The target is a class I SAM-dependent methyltransferase from Burkholderiales, or possibly one domain of it. The site is an exposed strand with a hydrophobic patch beside it and polar, often charged loops around it.

Target sequence: YWAAHFARDDPRAGARKAREAFEAKLAANPALYGPVRVGTLGSGPRFADLNPTGGADRVLTFRNVHNWLAAGHLDATLQACFAALKPGGVLGVVEHRAAPGTPIERMKDSGYIPEAFMIERAQAAGFELAERSEVNANPRDTRDHAKGVWALPPTLAGGEVAREKYLAIGESDRFTHRYRKPG

The starting design is a 67-residue minibinder: MSREEVVEKMLELFGVSLETLSKLSPGFFSSYEELIEELRFNDHIIVIKYEGGKPRVRMIRFPPRRR

Structure prediction before any mutation:
């Protein structure tokens, strides 16, 4: 098994701490985790370094696109996903769904991504949209929270403020997209 | 619909079984319940390649930012 993580000498203190915590987890139970090898990510993922045989059949990502956008490597990450897949391979995406027309700075601040924006960026990376599903949808989510998607469980960023409201909403409203690499 | 059922239905859309993803457990998760929670609240990319019909599953985990 392979894992990718931030470099031990990443210039960001948060990334260094996260790498240290991950390595501590692996070291704490070598009988379970001994086979795990750890690769290093640069400023974005490099699937070629983590999939040396190439030609993946599926790439899946869950509620992570907003982080790629905020970190400034969304398009690079989608290009890496595209490169990792064989022709005819599938990219599966689940993400918090923003209202249409939500500006990029609000996407970053809220953690919500409009479906049209996701589709446009995936298409720019070379993907075709093959199918959408509402299986992860939640119409109770108004998607307009002052603290963004993190007002909702499990984060509950508002603490006790309006806690019953956020618990009643539950998980965010999410889109679910199947993309295909042409060929 | 339970959280498990939602996860299974979305994976069906992607052409992947939950059983295939359970192969990550020995390397990344201590239980099936932990895997389900990670798939619902994760910050990573999962890469799957089938060789002779047998799945090989890898995870590219990003440090947590905001889920």
């Amino acid at each position: 098994y392979w894992a990718a993580h931030f470099a031990r000498d990443d210039p960001r203190a948060g990334a260094r701490k996260a790498r240290e915590a991950f390595e501590a987890k692996l070291a704490a139970n070598p009988a379970l985790y001994g086979p795990v090898r750890v690769g290093t990510l640069g400023s974005g993922p490099r699937f070629a370094d983590l999939n040396p045989t190439g030609g993946a059949d599926r790439v899946l990502t869950f509620r992570n696109v907003h982080n790629w956008l905020a970190a400034g490597h969304l398009d690079a990450t989608l290009q890496a996903c595209f490169a990792a897949l064989k022709p005819g391979g599938v990219l599966g995406v689940v993400e918090h769904r923003a209202a249409p027309g939500t500006p990029i700075e609000r996407m970053k601040d809220s953690g919500y991504i409009p479906e049209a924006f996701m589709i446009e960026r995936a298409q720019a990376a070379g993907f075709e949209l093959a199918e959408r599903s509402e299986v992860n949808a939640n119409p109770r989510d108004t998607r307009d929270h002052a603290k963004g998607v993190w007002a909702l469980p499990p984060t509950l960023a508002g603490g006790e403020v309006a806690r019953e409201k956020y618990l009643a909403i539950g998980e965010s409203d999410r889109f679910t997209h199947r993309y295909r690499k042409p060929g | 619909m339970s959280r498990e059922e939602v996860v299974e239905k979305m994976l069906e859309l992607f052409g992947v079984s939950l059983e295939t993803l359970s192969k990550l457990s020995p390397g990344f998760f201590s239980s099936y319940e932990e895997l389900i929670e990670e798939l619902r609240f994760n910050d990573h990319i999962i890469v799957i390649k089938y060789e002779g019909g047998k799945p090989r599953v890898r995870m590219i985990r990003f440090p947590p930012r905001r889920r």

All structures and binding effects here are computed, not measured. At the start, the binder's first strand pairs with the target's backbone at D57, R58 and L60. Its first helix covers target F62, V94 and T176, and its third helix reaches target R63 and E171. Each mutant is built on and compared with the template, meaning the best design so far.

The first mutant changes R to G at position 40, Y to W at 50 and R to Q at 65. This form is predicted to grip the target about as tightly, so the template stays. Glycine gives up a salt bridge to target E171 but keeps the backbone hydrogen bond to R63. The others may compensate: tryptophan adds packing against target R58, and glutamine removes a positive charge near target R12.

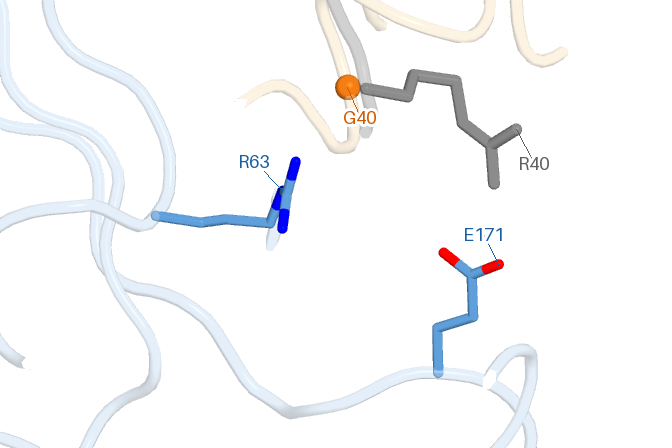
R to G at position 40 near target R63 and E171, with the old side chain gray, the new one orange and target residues blue. Each close-up shows one of several predicted models, with close polar atoms joined by dashes; the text counts only contacts that most of the models share.

Next come F to Y at position 28, N to A at 42 and H to I at 44. My guess, from the prediction, is that they strengthen binding, and this becomes the template. Tyrosine packs against target W2 and hydrogen-bonds to its backbone, something a phenylalanine ring cannot do. Alanine's backbone bonds to target R63. Isoleucine, a natural strand former, pairs backbones with target F62 and rests against it. Any of the three could be responsible.

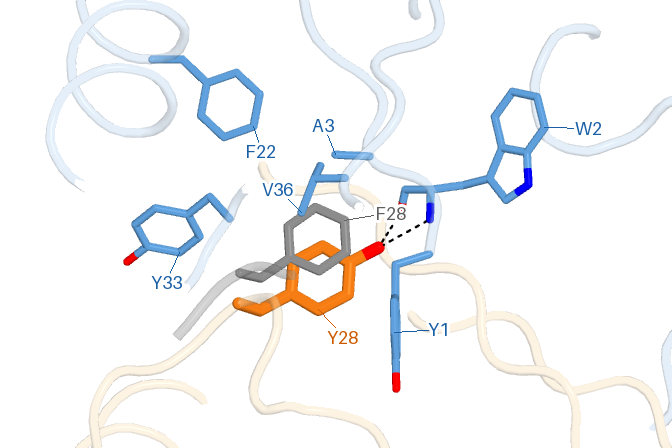
F to Y at position 28, with target Y1, W2 and A3.

Changing F to A at position 41, Y to H at 50 and M to I at 59 appears to have little effect on predicted binding. Alanine gives up packing against target P154 and E171, and isoleucine loses backbone pairing with target W2. Histidine swaps packing for another hydrogen bond to target D57, perhaps offsetting those losses. The template stays.

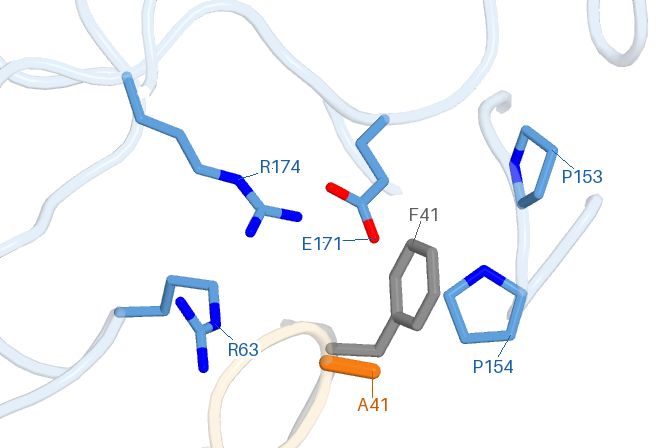
F to A at position 41, with target P154 and E171.

Take R to N at position 3, L to F at 39 and A to W at 42. Our model suggests that these hinder recognition of the target, so they are dropped. Asparagine loses the first helix's salt bridge to target E171. The two aromatic residues merely retain existing contacts with target F62 and R63, so their bulk seems to buy little.

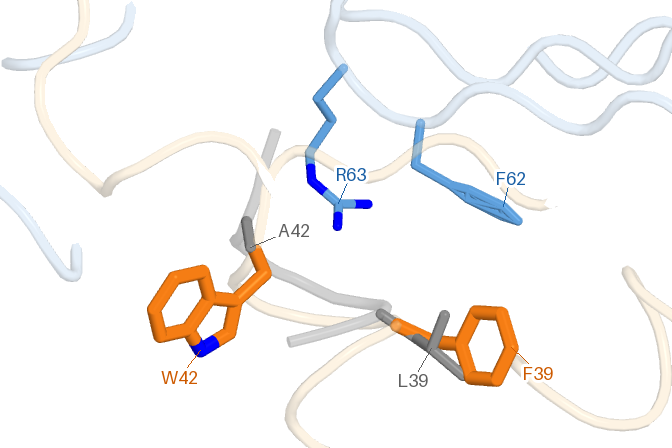
L to F at position 39 and A to W at 42, with target F62 and R63.

If you change M to R at position 1 and R to A at 40, predicted binding goes down, and the template stays. Position 1 only grazes the target either way. Alanine keeps the backbone bonds but loses the salt bridge to target E171 and a hydrogen bond to N136. The starting design lacked that hydrogen bond, which may partly explain why glycine was tolerated earlier.

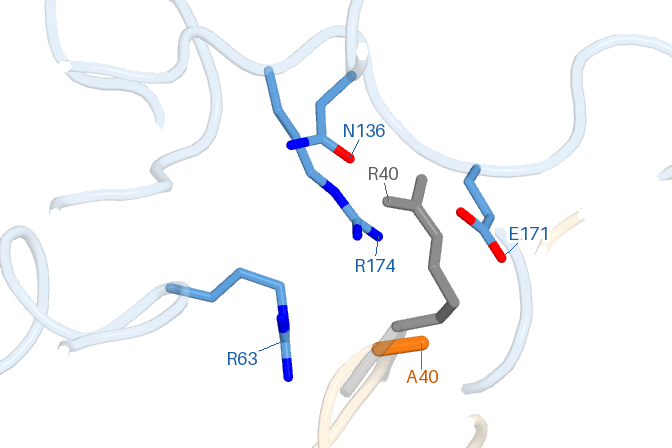
R to A at position 40, with target N136, E171 and R174.

Were the binder to take on I to M at position 48 and R to E at 61, the expected result would be weaker binding. Methionine keeps the strand pairing but stops packing against target R58. Glutamate removes a like charge near target K25 and touches A4 and L41, which looks helpful, so suspicion falls on position 48. Neither is kept.

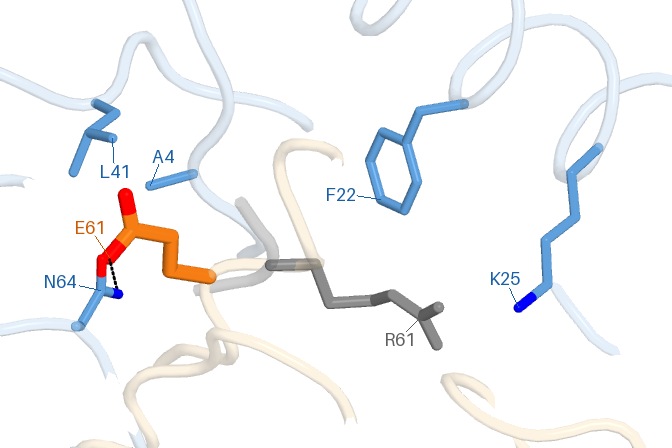
R to E at position 61, with target A4, K25 and L41.

With G to Y at position 27 and I to N at 48, the binder is predicted to grip less tightly, so the template stands. Tyrosine makes only glancing contact. Asparagine bonds to the backbone of target G55 but loses the pairing with D57 and R58, and the binder shifts. A small polar residue probably supports this strand less well than isoleucine.

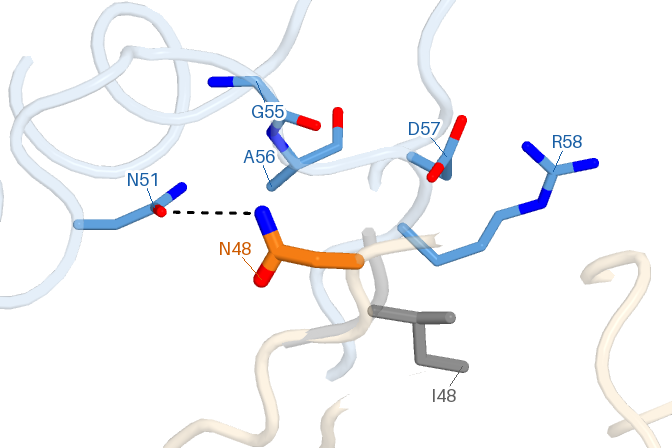
I to N at position 48, with target G55, D57 and R58.

For E to D at position 38 and F to R at 41, my reading of the model is that binding is essentially unchanged, as is the template. Position 38 holds target R63 through its backbone, which aspartate does too. Arginine's long side chain still packs against target P154, suggesting that a ring is optional here.

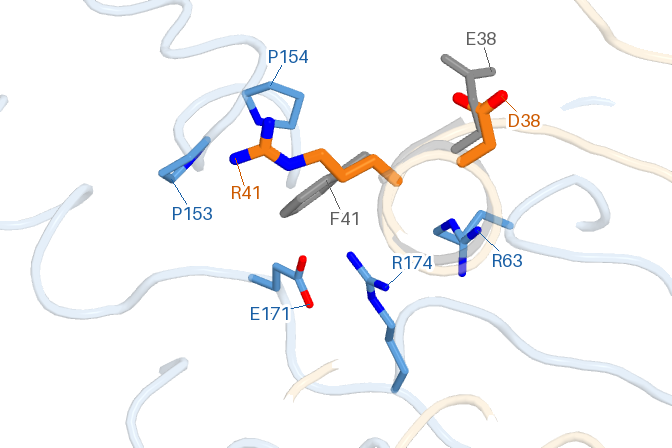
F to R at position 41 and E to D at 38, with target R63, P154 and E171.

Combining M to I at position 10, F to D at 14 and E to D at 38 appears to impair predicted binding severely. The mutant cannot be placed reliably and is discarded. In the template, binder M10 and F14 together cover target L60, F62 and V94. Since aspartate at 38 was just tolerated, the likely cause is putting a charge on that greasy patch at 14, though isoleucine may contribute.

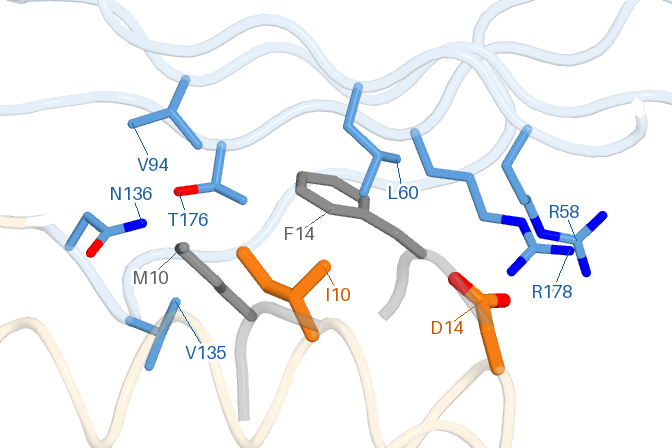
F to D at position 14 and M to I at 10, laid onto the template's pose near target L60, V94 and T176.

Now try I to Y at position 44, I to F at 46 and R to F at 61. Our model suggests poorer recognition, and none is kept. Tyrosine loses both backbone pairing and packing with target F62. Phenylalanine at 46 stays paired with target L60, and the one at 61 finds target H5 and F6, but these contacts apparently cannot make up the loss.

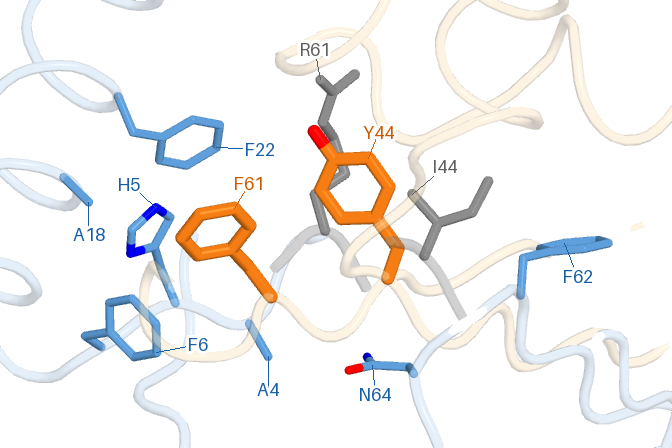
R to F at position 61 and I to Y at 44, with target H5, F6 and F62.

If you change L to Q at position 13 and I to N at 48, predicted binding falls sharply, so the template stays. There is no reliable pose to inspect. The leucine lay against target E131, S133, T176 and R178, and the isoleucine against target R58, so polar replacements may loosen helix and strand at once.

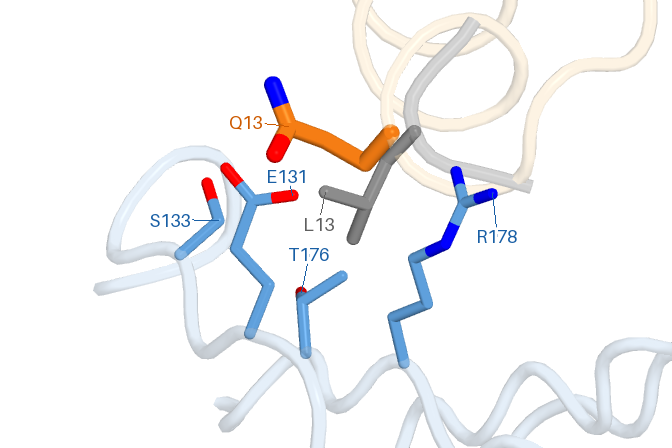
L to Q at position 13, with target E131, S133, T176 and R178.

Were the binder to take on I to M at position 45 and M to F at 59, the predicted result would be improved binding. Both enter the template. Methionine keeps packing against target T61 and W68 but leaves F47, while phenylalanine loses backbone pairing with target W2. Those local changes do not explain the gain. It may be indirect: binder F14, I44 and I46 pick up contacts with target R178, N64 and L60, respectively.

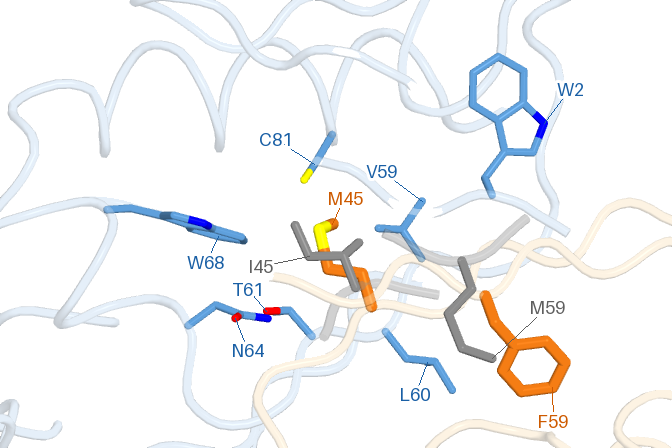
I to M at position 45 and M to F at 59, with target W2, T61 and W68.

The form with R to E at position 40 and I to Y at 44 is predicted to grip far less tightly and is dropped. Glutamate turns the salt bridge with target E171 into a meeting of negative charges and loses the bond to N136. Tyrosine again breaks the pairing with target F62. Both plausibly hurt.

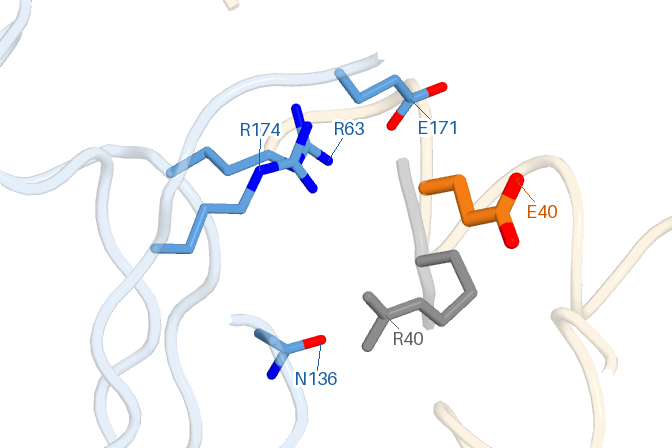
R to E at position 40, with target N136, E171 and R174.

With V to I at position 6 and R to Y at 66, my guess from the prediction is that binding hardly changes. Isoleucine rests on target V135 just as valine did, a conservative swap. In the binder's tail, position 66 goes from brushing target K108 to brushing R12, so little seems at stake. The template stays.

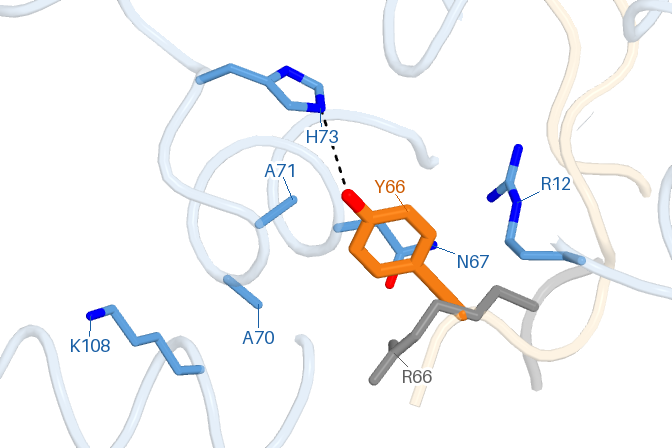
R to Y at position 66, with target R12 and K108.

Pairing I to L at position 46 with R to Y at 66 appears to impair modelled binding, so neither is kept. Tyrosine, tolerated a moment ago, now packs against target F6. Leucine retains the contacts with target L60 and F62, but binder M45 and K49 lose theirs with target T61 and T53. Isoleucine, branched close to the backbone, may hold the strand in better shape.

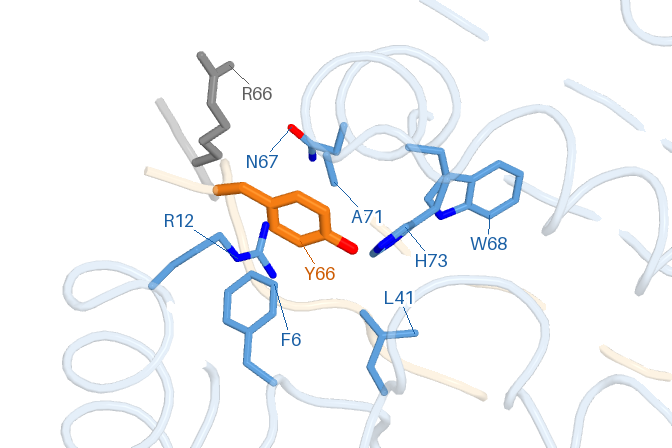
R to Y at position 66, with target F6 and R12.

Consider E to R at position 12, G to Q at 27 and V to I at 47. Our model suggests that recognition is largely unaffected, and the template stays. Neither arginine nor glutamine makes lasting contact. Isoleucine keeps target V59 and also reaches target F47, with no evident benefit.

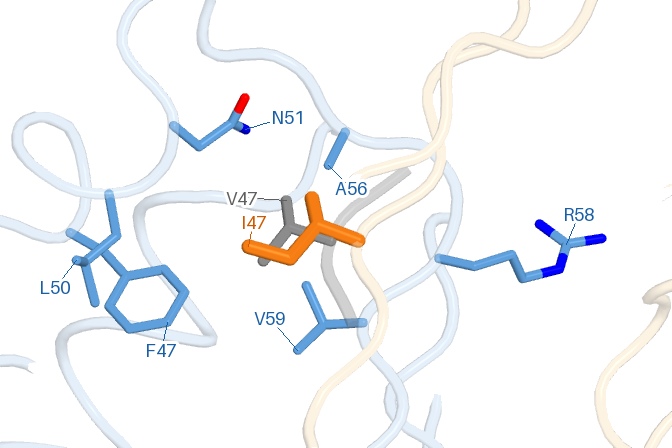
V to I at binder position 47, with target F47 and V59.

If you change F to M at position 14 and F to Y at 59, computed binding goes down, so the template holds. Methionine keeps target L60 and G92 and adds V93, but loses F62, V94, T176 and R178. Tyrosine restores backbone pairing with target W2, apparently too little to compensate. The patch seems to prefer a broad ring to a flexible chain.

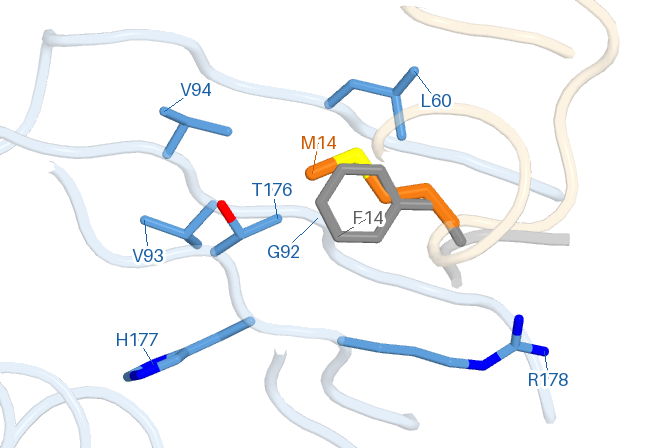
F to M at position 14, with target L60, V94, T176 and R178.

Were the binder to take on E to I at position 38 and R to L at 66, we would expect no real change in binding. The backbone bond from 38 to target R63 survives another side chain. Leucine settles against target F6, R12, G14 and A15, yet this tail packing brings no clear advantage, and neither mutation is kept.

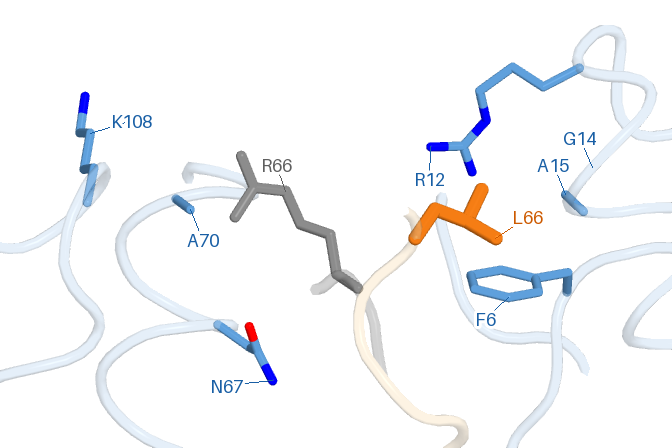
R to L at position 66, with target F6, R12, G14 and A15.

The best design therefore carries F to Y at position 28, N to A at 42, H to I at 44, I to M at 45 and M to F at 59. It is predicted to bind far better than the start, with a confidently modelled interface.

Final sequence: MSREEVVEKMLELFGVSLETLSKLSPGYFSSYEELIEELRFADIMIVIKYEGGKPRVRFIRFPPRRR

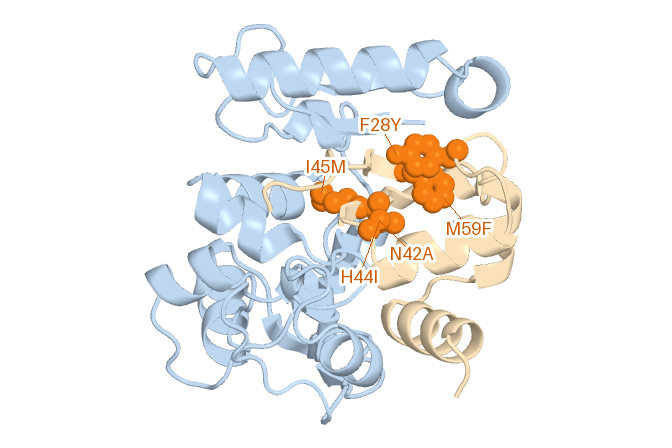
The final complex, with the target pale blue, the binder pale orange and side chains that differ from the start as orange spheres.

The predictions favor a binder whose positions 44 to 48 pair with the target's backbone from D57 to F62. They prefer isoleucine at binder 44, 46 and 48, with a hydrophobic residue such as methionine at 45 against target W68. In the first helix, they favor nonpolar M10 and L13 and an aromatic F14 over the hydrophobic patch. Arginines at binder 3 and 40 complement target E171, while 38, 41, 50 and the tail seem permissive.

The predictions argue against polar or charged residues at binder 13, 14 and 48, tyrosine at 44, and a negative charge facing target E171. Because the mutations came in groups, each of these preferences remains an inference.